The starting design is a nanobody that lays its CDR2 loop along an exposed strand of the target, a dinitrogenase iron-molybdenum cofactor biosynthesis domain-containing protein from Bacteroidales. Every structure and effect described here is a prediction, with no binding measurements behind it.

Target sequence: MYRIAIASSNGENVDLHFAQAASFLIYEITKDGVDFIDDRPVVLPEKEHVHNEENMDAVIELLNDCVAVFVLKIGMRSSRQLYARGLKSFEVSYPLHHIFRTLVDNLQRGKIKVL

Starting nanobody: QVQLVESGGGLVQAGDSLRLSCAASGRIDDGYSTAWFRQAPGKEREFVAAILFLYYVRYYADSVRGRFTISKDNAKNTVNLRMNSLKSEDTAIYYCAAIRGGSPLITQIPAQDDYWGQGTQVTVSS

The predicted pose of the binder on its target:
Amino acid sequence: MYRIAIASSNGENVDLHFAQAASFLIYEITKDGVDFIDDRPVVLPEKEHVHNEENMDAVIELLNDCVAVFVLKIGMRSSRQLYARGLKSFEVSYPLHHIFRTLVDNLQRGKIKVL
Amino acid sequence: QVQLVESGGGLVQAGDSLRLSCAASGRIDDGYSTAWFRQAPGKEREFVAAILFLYYVRYYADSVRGRFTISKDNAKNTVNLRMNSLKSEDTAIYYCAAIRGGSPLITQIPAQDDYWGQGTQVTVSS
């Protein structure tokens, strides 16, 4: 089993850009289904020290138990920074249930990796 | 009209396990999830757990996460709630419901076209 993060405003569609997501929905993928774990708000550094690198570090720490993040869009620099920390990013624009079906099916077939 | 029937309630001791079942008497539209709620004496009805009809996404209240497991039994066409490590705080009437809406962000007050069971008493003694 493994965890994923999703940038969604409504829990139905991946509809948020990585940089615009105020929170991430966390799901645990198992062979017999999906568990919703948490809605994790992004806590930014104090206003006087808001920088892109500090925001990235906050998100990476927030998602440290996840193997992947699903977003509508993500910049190449951010995607590379996530990948260097072991977090794969995926750009998708379809319903969450398509993601879940794919991931559960893959796990049932003995594939441990996301996608 | 669809009727929901809960079963499996009873009196148990703290630390015990119990399994509740929810059966529907008819077909429920695909837009419904099956959920468990509970109501302790003097308290408002609170969400316990839900499982979506499609993709079997499961949701748990924080107070029961890790102790309770919701699942669908396809052979019996029932939705079950296995309750492990029961505490006295779990004492309540447990209601099965078919609730419209598939998103955990729609923590909904039940709509008029939701379906509810009669409830089953769970009592946890020390």

Residues are numbered sequentially along each chain, not by an antibody scheme. The binder's Arg58 pairs backbone to backbone with the target's Val34 and Phe36, forms a salt bridge with Asp35 and hydrogen bonds to Thr30. Nearby, the binder's Val57 rests against the target's Tyr27, Val34 and Phe100, and its Tyr55 leans on His97 in a target helix. The target's Phe36 also meets the binder's Tyr59, Pro104 from CDR3 and, through a backbone hydrogen bond, the framework residue Arg65.

The first mutant carries Y55A in CDR2, and its predicted affinity is higher. Tyrosine touched only the target's His97, whereas alanine reaches both His97 and Phe100. Removing the large ring probably lets the loop settle closer to the helix. This mutant becomes the working design.

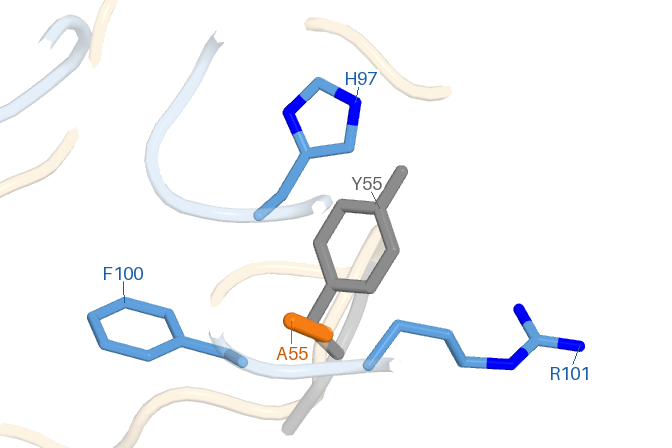
Y55A beside the target's His97, Phe100 and Arg101, with the old side chain in gray, the new one in orange and target residues in blue. In every panel, a dashed line is a polar contact in that particular model; only those that persist from model to model count as bonds in the text.

G102I, in CDR3, leaves predicted affinity about the same. Glycine only grazed the target's Glu12, and isoleucine finds no lasting partner, although the binder's Pro104 picks up contact with the target's Phe36. The added hydrophobic surface seems to go unused, and the mutation is not kept.

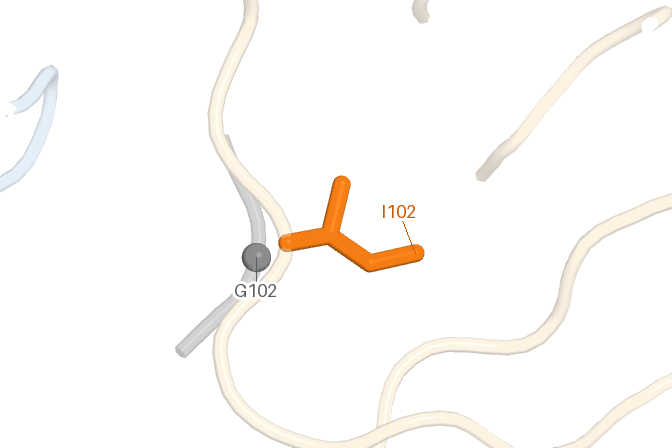
G102I, with no target residue close enough to be drawn.

Together, A55M and T107I are predicted to be advantageous. Methionine keeps the contacts with the target's His97 and Phe100 and extends to Arg101, plausibly because its flexible, unbranched chain can follow the helix surface. Position 107 makes no consistent contact before or after.

Elsewhere, the binder's Val57 gains the target's Phe36, while its Arg65 and Ser103 hydrogen bond to the backbones of the target's Ile37 and Asn10, respectively. A bond from the binder's Arg58 to the target's Asp32 backbone is lost. The credit cannot be divided between the mutations, and both enter the working design.

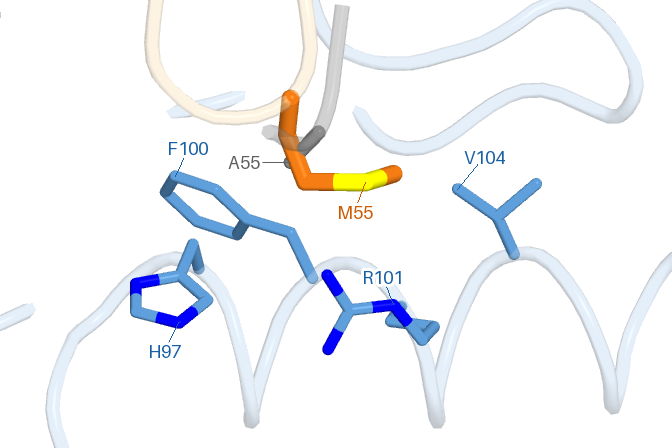
A55M with the target's His97, Phe100, Arg101 and Val104.

With P104F, predicted affinity is far lower. Proline sat against the target's Phe36, and the mutant has no reliable pose to inspect. Phenylalanine may be too large here, or CDR3 may depend on proline's restricted backbone to hold its shape.

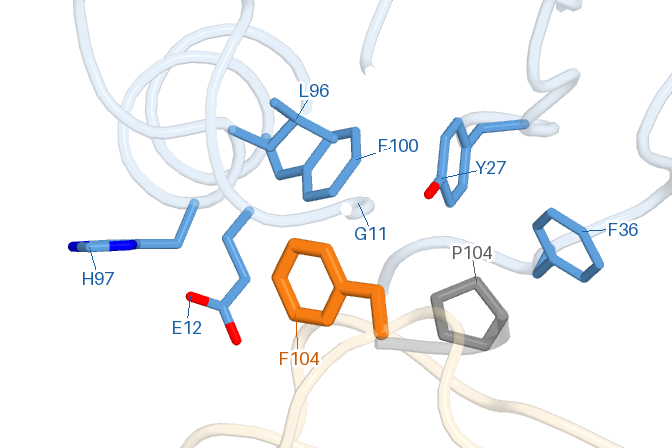
P104F among target residues including Tyr27, Phe36, His97 and Phe100.

The combination of Y59K, S103F and L105F is predicted to be severely damaging. The original residues touched the target's Phe36 (Tyr59), Asn10 and Gly11 (Ser103), and Asn10 and Leu25 (Leu105). The mutant cannot be placed with confidence. Putting a charge beside Phe36 or replacing a small polar residue with a ring could each be costly, but no single mutation can be blamed.

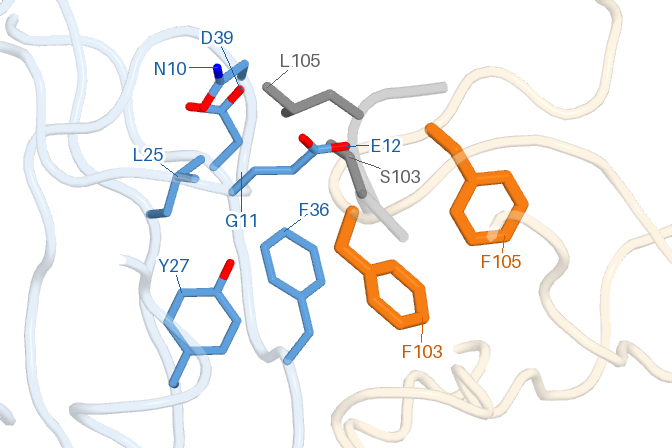
S103F and L105F near the target's Asn10, Gly11, Leu25 and Phe36.

G101S gives a much lower predicted affinity. Neither residue holds a contact with the target, yet the binder's Val57 and Pro104 both lose the target's Phe36, while its Leu105 moves onto that ring. Glycine allows backbone angles that other residues find difficult, so even serine may reshape CDR3.

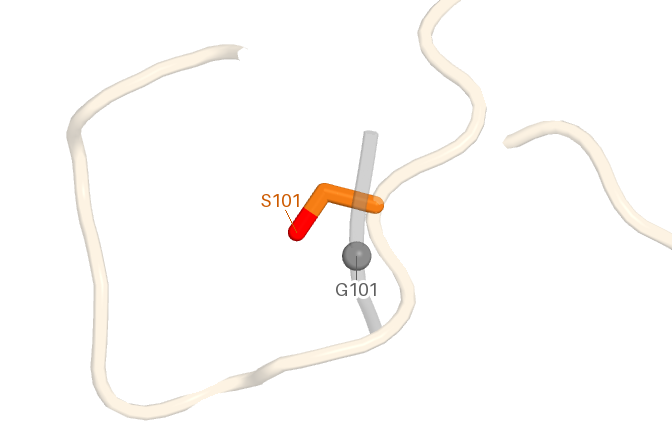
G101S, with no target residue within drawing range.

Predicted affinity is also far lower for the mutant combining V57Y, R58K and S103T, which yields no dependable pose. Val57 was nestled among the target's Tyr27, Val34, Phe36 and Phe100, where tyrosine may not fit. Lysine keeps the charge of Arg58 but lacks its broad guanidinium group for engaging the target's Asp35. Threonine adds a branch beside the target's Asn10 and Gly11. Any of these could contribute.

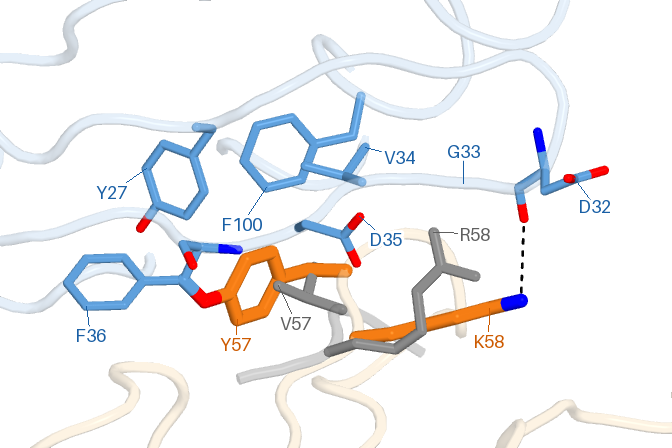
V57Y and R58K with target residues including Tyr27, Val34, Asp35, Phe36 and Phe100.

Pairing M55L with S103N is predicted to do heavy damage. Leucine retains the target's His97 and Phe100 but no longer reaches Arg101. Asparagine preserves the hydrogen bond to the target's Asn10 backbone and rests on Asn10 instead of Gly11. The binder's Val57 loses the target's Phe36, and its Leu105 trades the target's Asn10 for Asp39. Both loops appear to shift, though the responsible mutation is unclear.

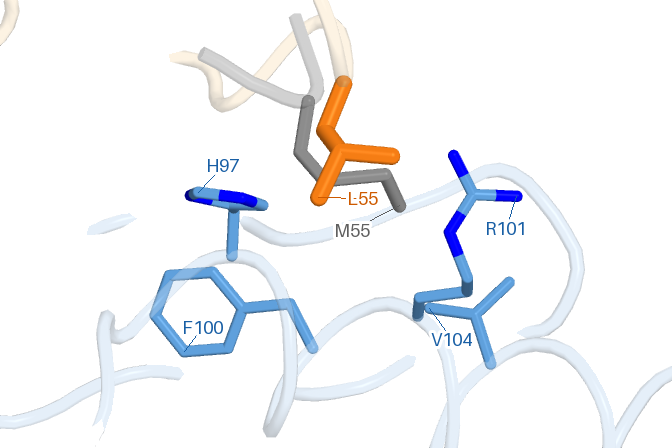
M55L facing the target's His97, Phe100, Arg101 and Val104.

L54I, M55I and L105F together make predicted affinity much lower. Ile54 only brushes the target's His97, which leucine lay firmly against. Ile55 and Phe105 keep their predecessors' partners. The binder's Arg58 regains its bond to the target's Asp32 and its Ser103 meets the target's Glu12, but its Val57 again loses Phe36. These modest changes do not readily explain so large a drop.

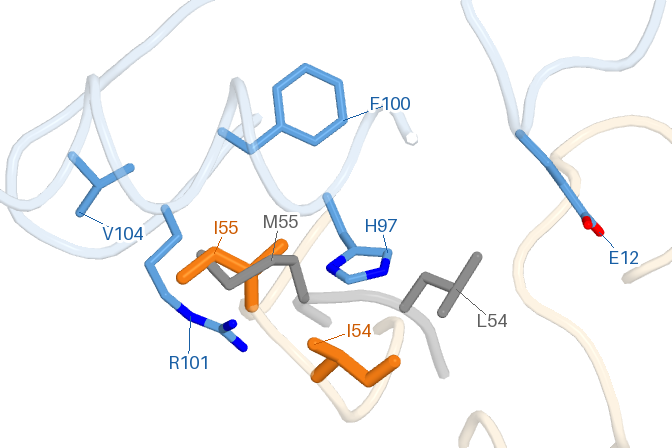
L54I and M55I near target residues including Glu12, His97, Phe100 and Arg101.

R58Y with Y59P is predicted to be highly damaging, and no convincing pose emerges. Tyrosine cannot replace arginine's salt bridge to the target's Asp35. Proline removes a ring that lay against the target's Phe36, and its constrained backbone may disturb the strand pairing next door.

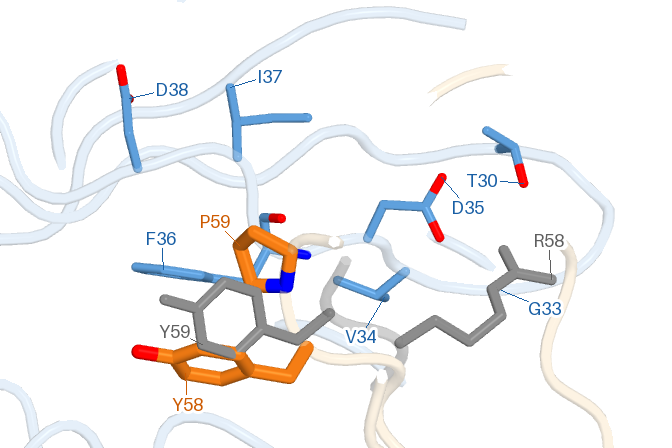
R58Y and Y59P laid onto the earlier design's pose, along the target's Gly33 to Asp38.

Y56N is predicted to be tolerated, with essentially no change in affinity. Both tyrosine and asparagine just skim the target's Val34, suggesting that the ring contributes little. The binder's Leu54 loses contact with the target's His97 at no evident cost. The working design keeps Tyr56.

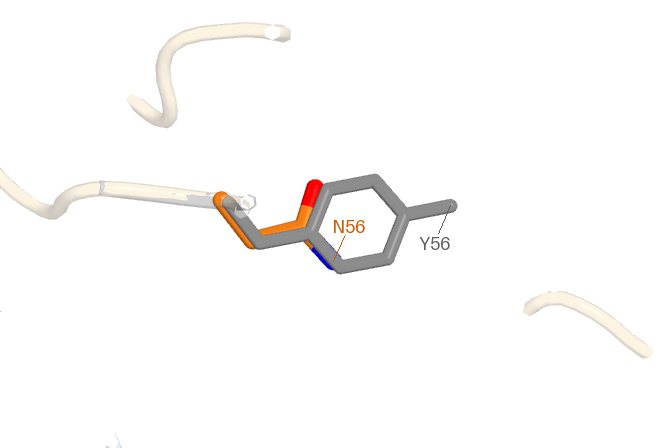
Y56N, with no target residue near enough to appear.

For R58V plus L105W, predicted affinity is far lower and the binding pose is uncertain. Valine gives up the salt bridge to the target's Asp35, while tryptophan puts a much larger side chain where leucine met the target's Asn10 and Leu25. Lost charge pairing and crowding are both plausible causes.

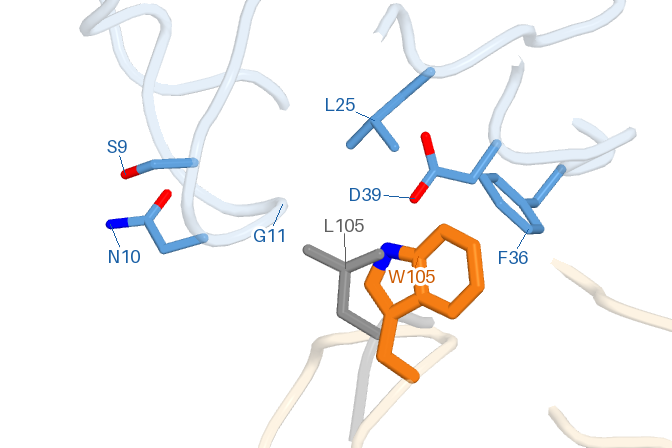
L105W laid onto the earlier design's pose, near the target's Asn10, Leu25, Phe36 and Asp39.

Combining L54I, M55A and L105F leads to higher predicted affinity. Ile54 now contacts the target's Glu12 as well as His97. Ala55 gives up the target's Arg101 but holds His97 and Phe100, and Phe105 covers the target's Asn10 and Leu25. The binder's Arg58 recovers its bond to the target's Asp32 backbone.

This mutant differs from the earlier L54I, M55I, L105F combination only at position 55, so alanine is strongly preferred to isoleucine in this setting. A branch so close to the backbone may hinder seating against the helix. The gain over the working design cannot be assigned to one mutation, and all three are carried forward.

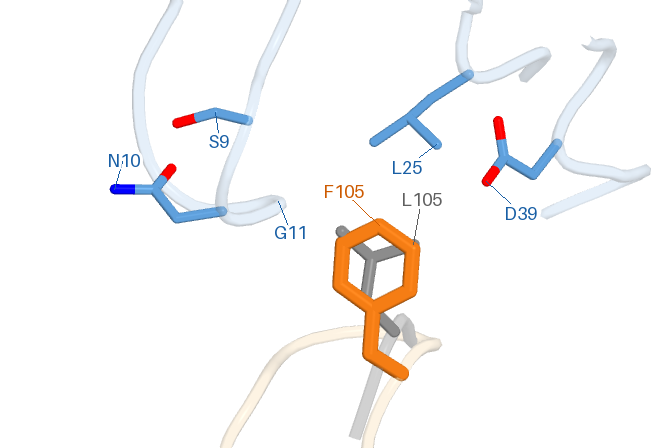
L105F with the target's Ser9, Asn10, Gly11, Leu25 and Asp39.

I99F sends predicted affinity sharply lower. The binder's Ile99 had no regular contact with the target, and the mutant settles into no trustworthy pose, so contacts offer no explanation. The residue may support CDR3 from within the nanobody.

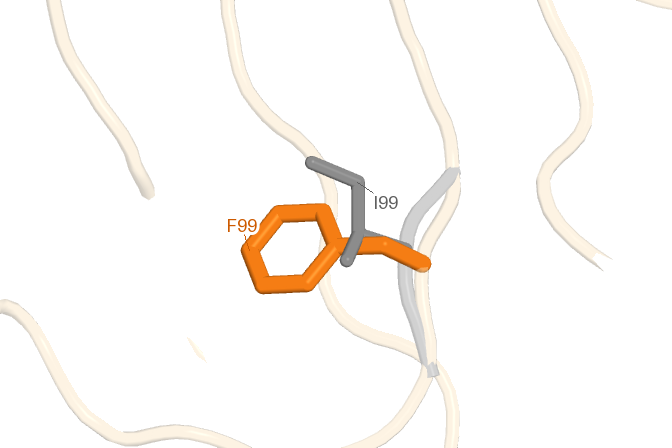
I99F laid onto the earlier design's pose, with no target residue close enough to show.

A55W and P104M are jointly predicted to be very damaging. Alanine fitted against the target's His97 and Phe100, and proline against Phe36, but the mutant's placement is unresolved. Both earlier lessons may apply: a large ring suits position 55 poorly, and Pro104 is hard to replace.

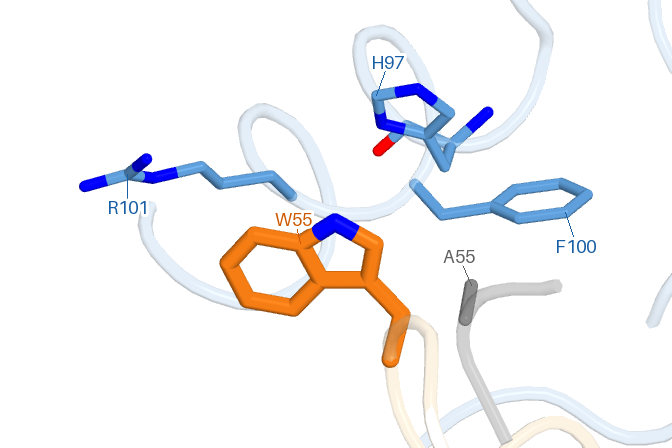
A55W beside the target's His97, Phe100 and Arg101.

When I99F is paired with G102T, predicted affinity is much lower. Phe99 stays clear of the target, and Thr102 makes only glancing contact with the target's Gly11 and Glu12. The losses appear in CDR2, where Ile54, Val57 and Arg58 stop packing against the target's Glu12, Phe36 and Asp35, respectively. Given its predicted effect alone, I99F could account for the drop.

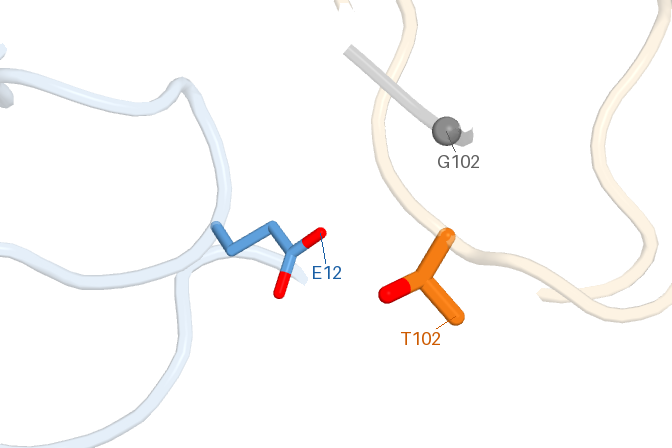
G102T next to the target's Glu12.

Y56N with G101S is predicted to be strongly damaging. Asn56 lightly touches the target's Asp32, Gly33 and Val34, while Ser101 has no stable partner. The binder's Tyr59 gains a hydrogen bond to the target's Tyr27, but the same three CDR2 contacts disappear as in the previous mutant. The earlier single mutants point to G101S as the likelier cause.

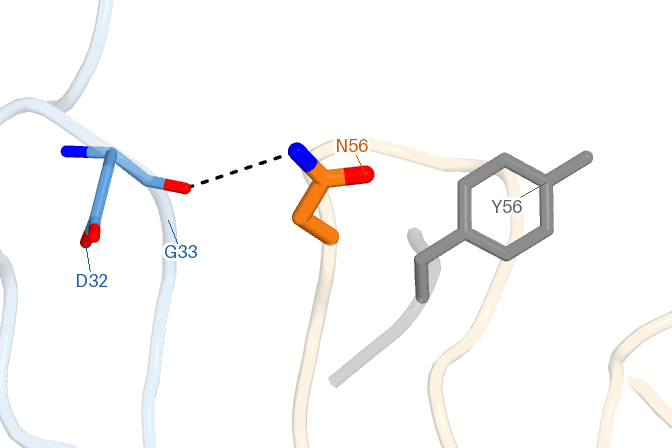
Y56N near the target's Asp32 and Gly33.

On its own, G102T has lower predicted affinity. Where glycine made no steady contact, threonine sits against the target's Glu12 and hydrogen bonds to it, so the contacts do not explain the decline. Since isoleucine was tolerated here in an earlier design, a strict need for glycine seems unlikely. The mutation is left out.

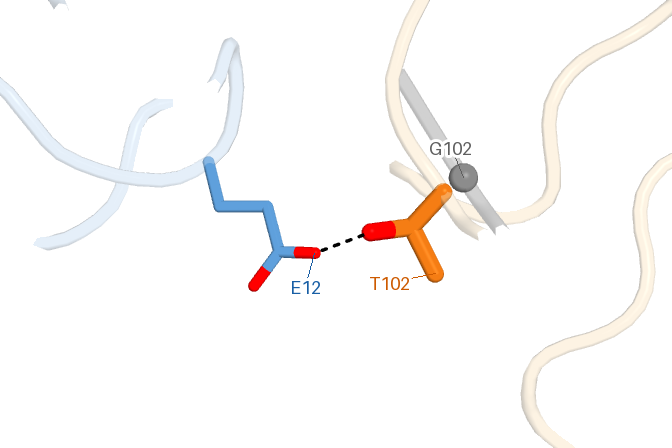
G102T alongside the target's Glu12.

The best design overall is the one formed by the L54I, M55A and L105F step, which differs from the start by L54I, Y55A, L105F and T107I. Its predicted affinity is far higher than the starting design's, and its modelled interface is moderately confident.

Final nanobody: QVQLVESGGGLVQAGDSLRLSCAASGRIDDGYSTAWFRQAPGKEREFVAAILFIAYVRYYADSVRGRFTISKDNAKNTVNLRMNSLKSEDTAIYYCAAIRGGSPFIIQIPAQDDYWGQGTQVTVSS

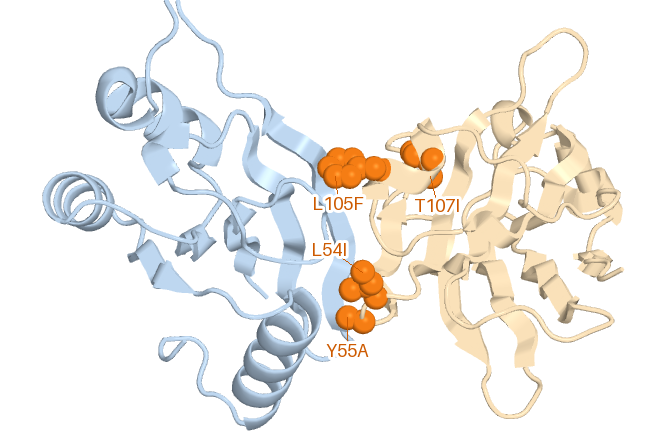
The whole final complex, with the target in pale blue, the binder in pale orange and side chains that differ from the start as orange spheres.

For this target, the predictions favor a binder anchored on the strand containing Val34, Asp35 and Phe36. On the binder, that means arginine at 58 for the salt bridge, a backbone free to pair with the strand, and Arg65 bonding further along it. Compact, hydrophobic Val57, aromatic Tyr59 and rigid Pro104 surround the target's Phe36. Positions 57 to 59 changed only in combinations, so their individual requirements remain inferred.

Against the target's His97 and Phe100, the predictions favor a small or unbranched side chain at binder position 55, alanine or possibly methionine, with an aliphatic neighbor at 54. The target's Asn10 and Leu25 accept leucine or phenylalanine at binder position 105, and small Ser103 suits the approach to the target's Gly11.

The predictions argue against rings or branches at binder position 55, removing Arg58 or Pro104, and disturbing Ile99 or Gly101, which seem to matter without steadily touching the target. An extra hydrogen bond, such as the one from binder position 102 to the target's Glu12, is not enough by itself to raise predicted affinity.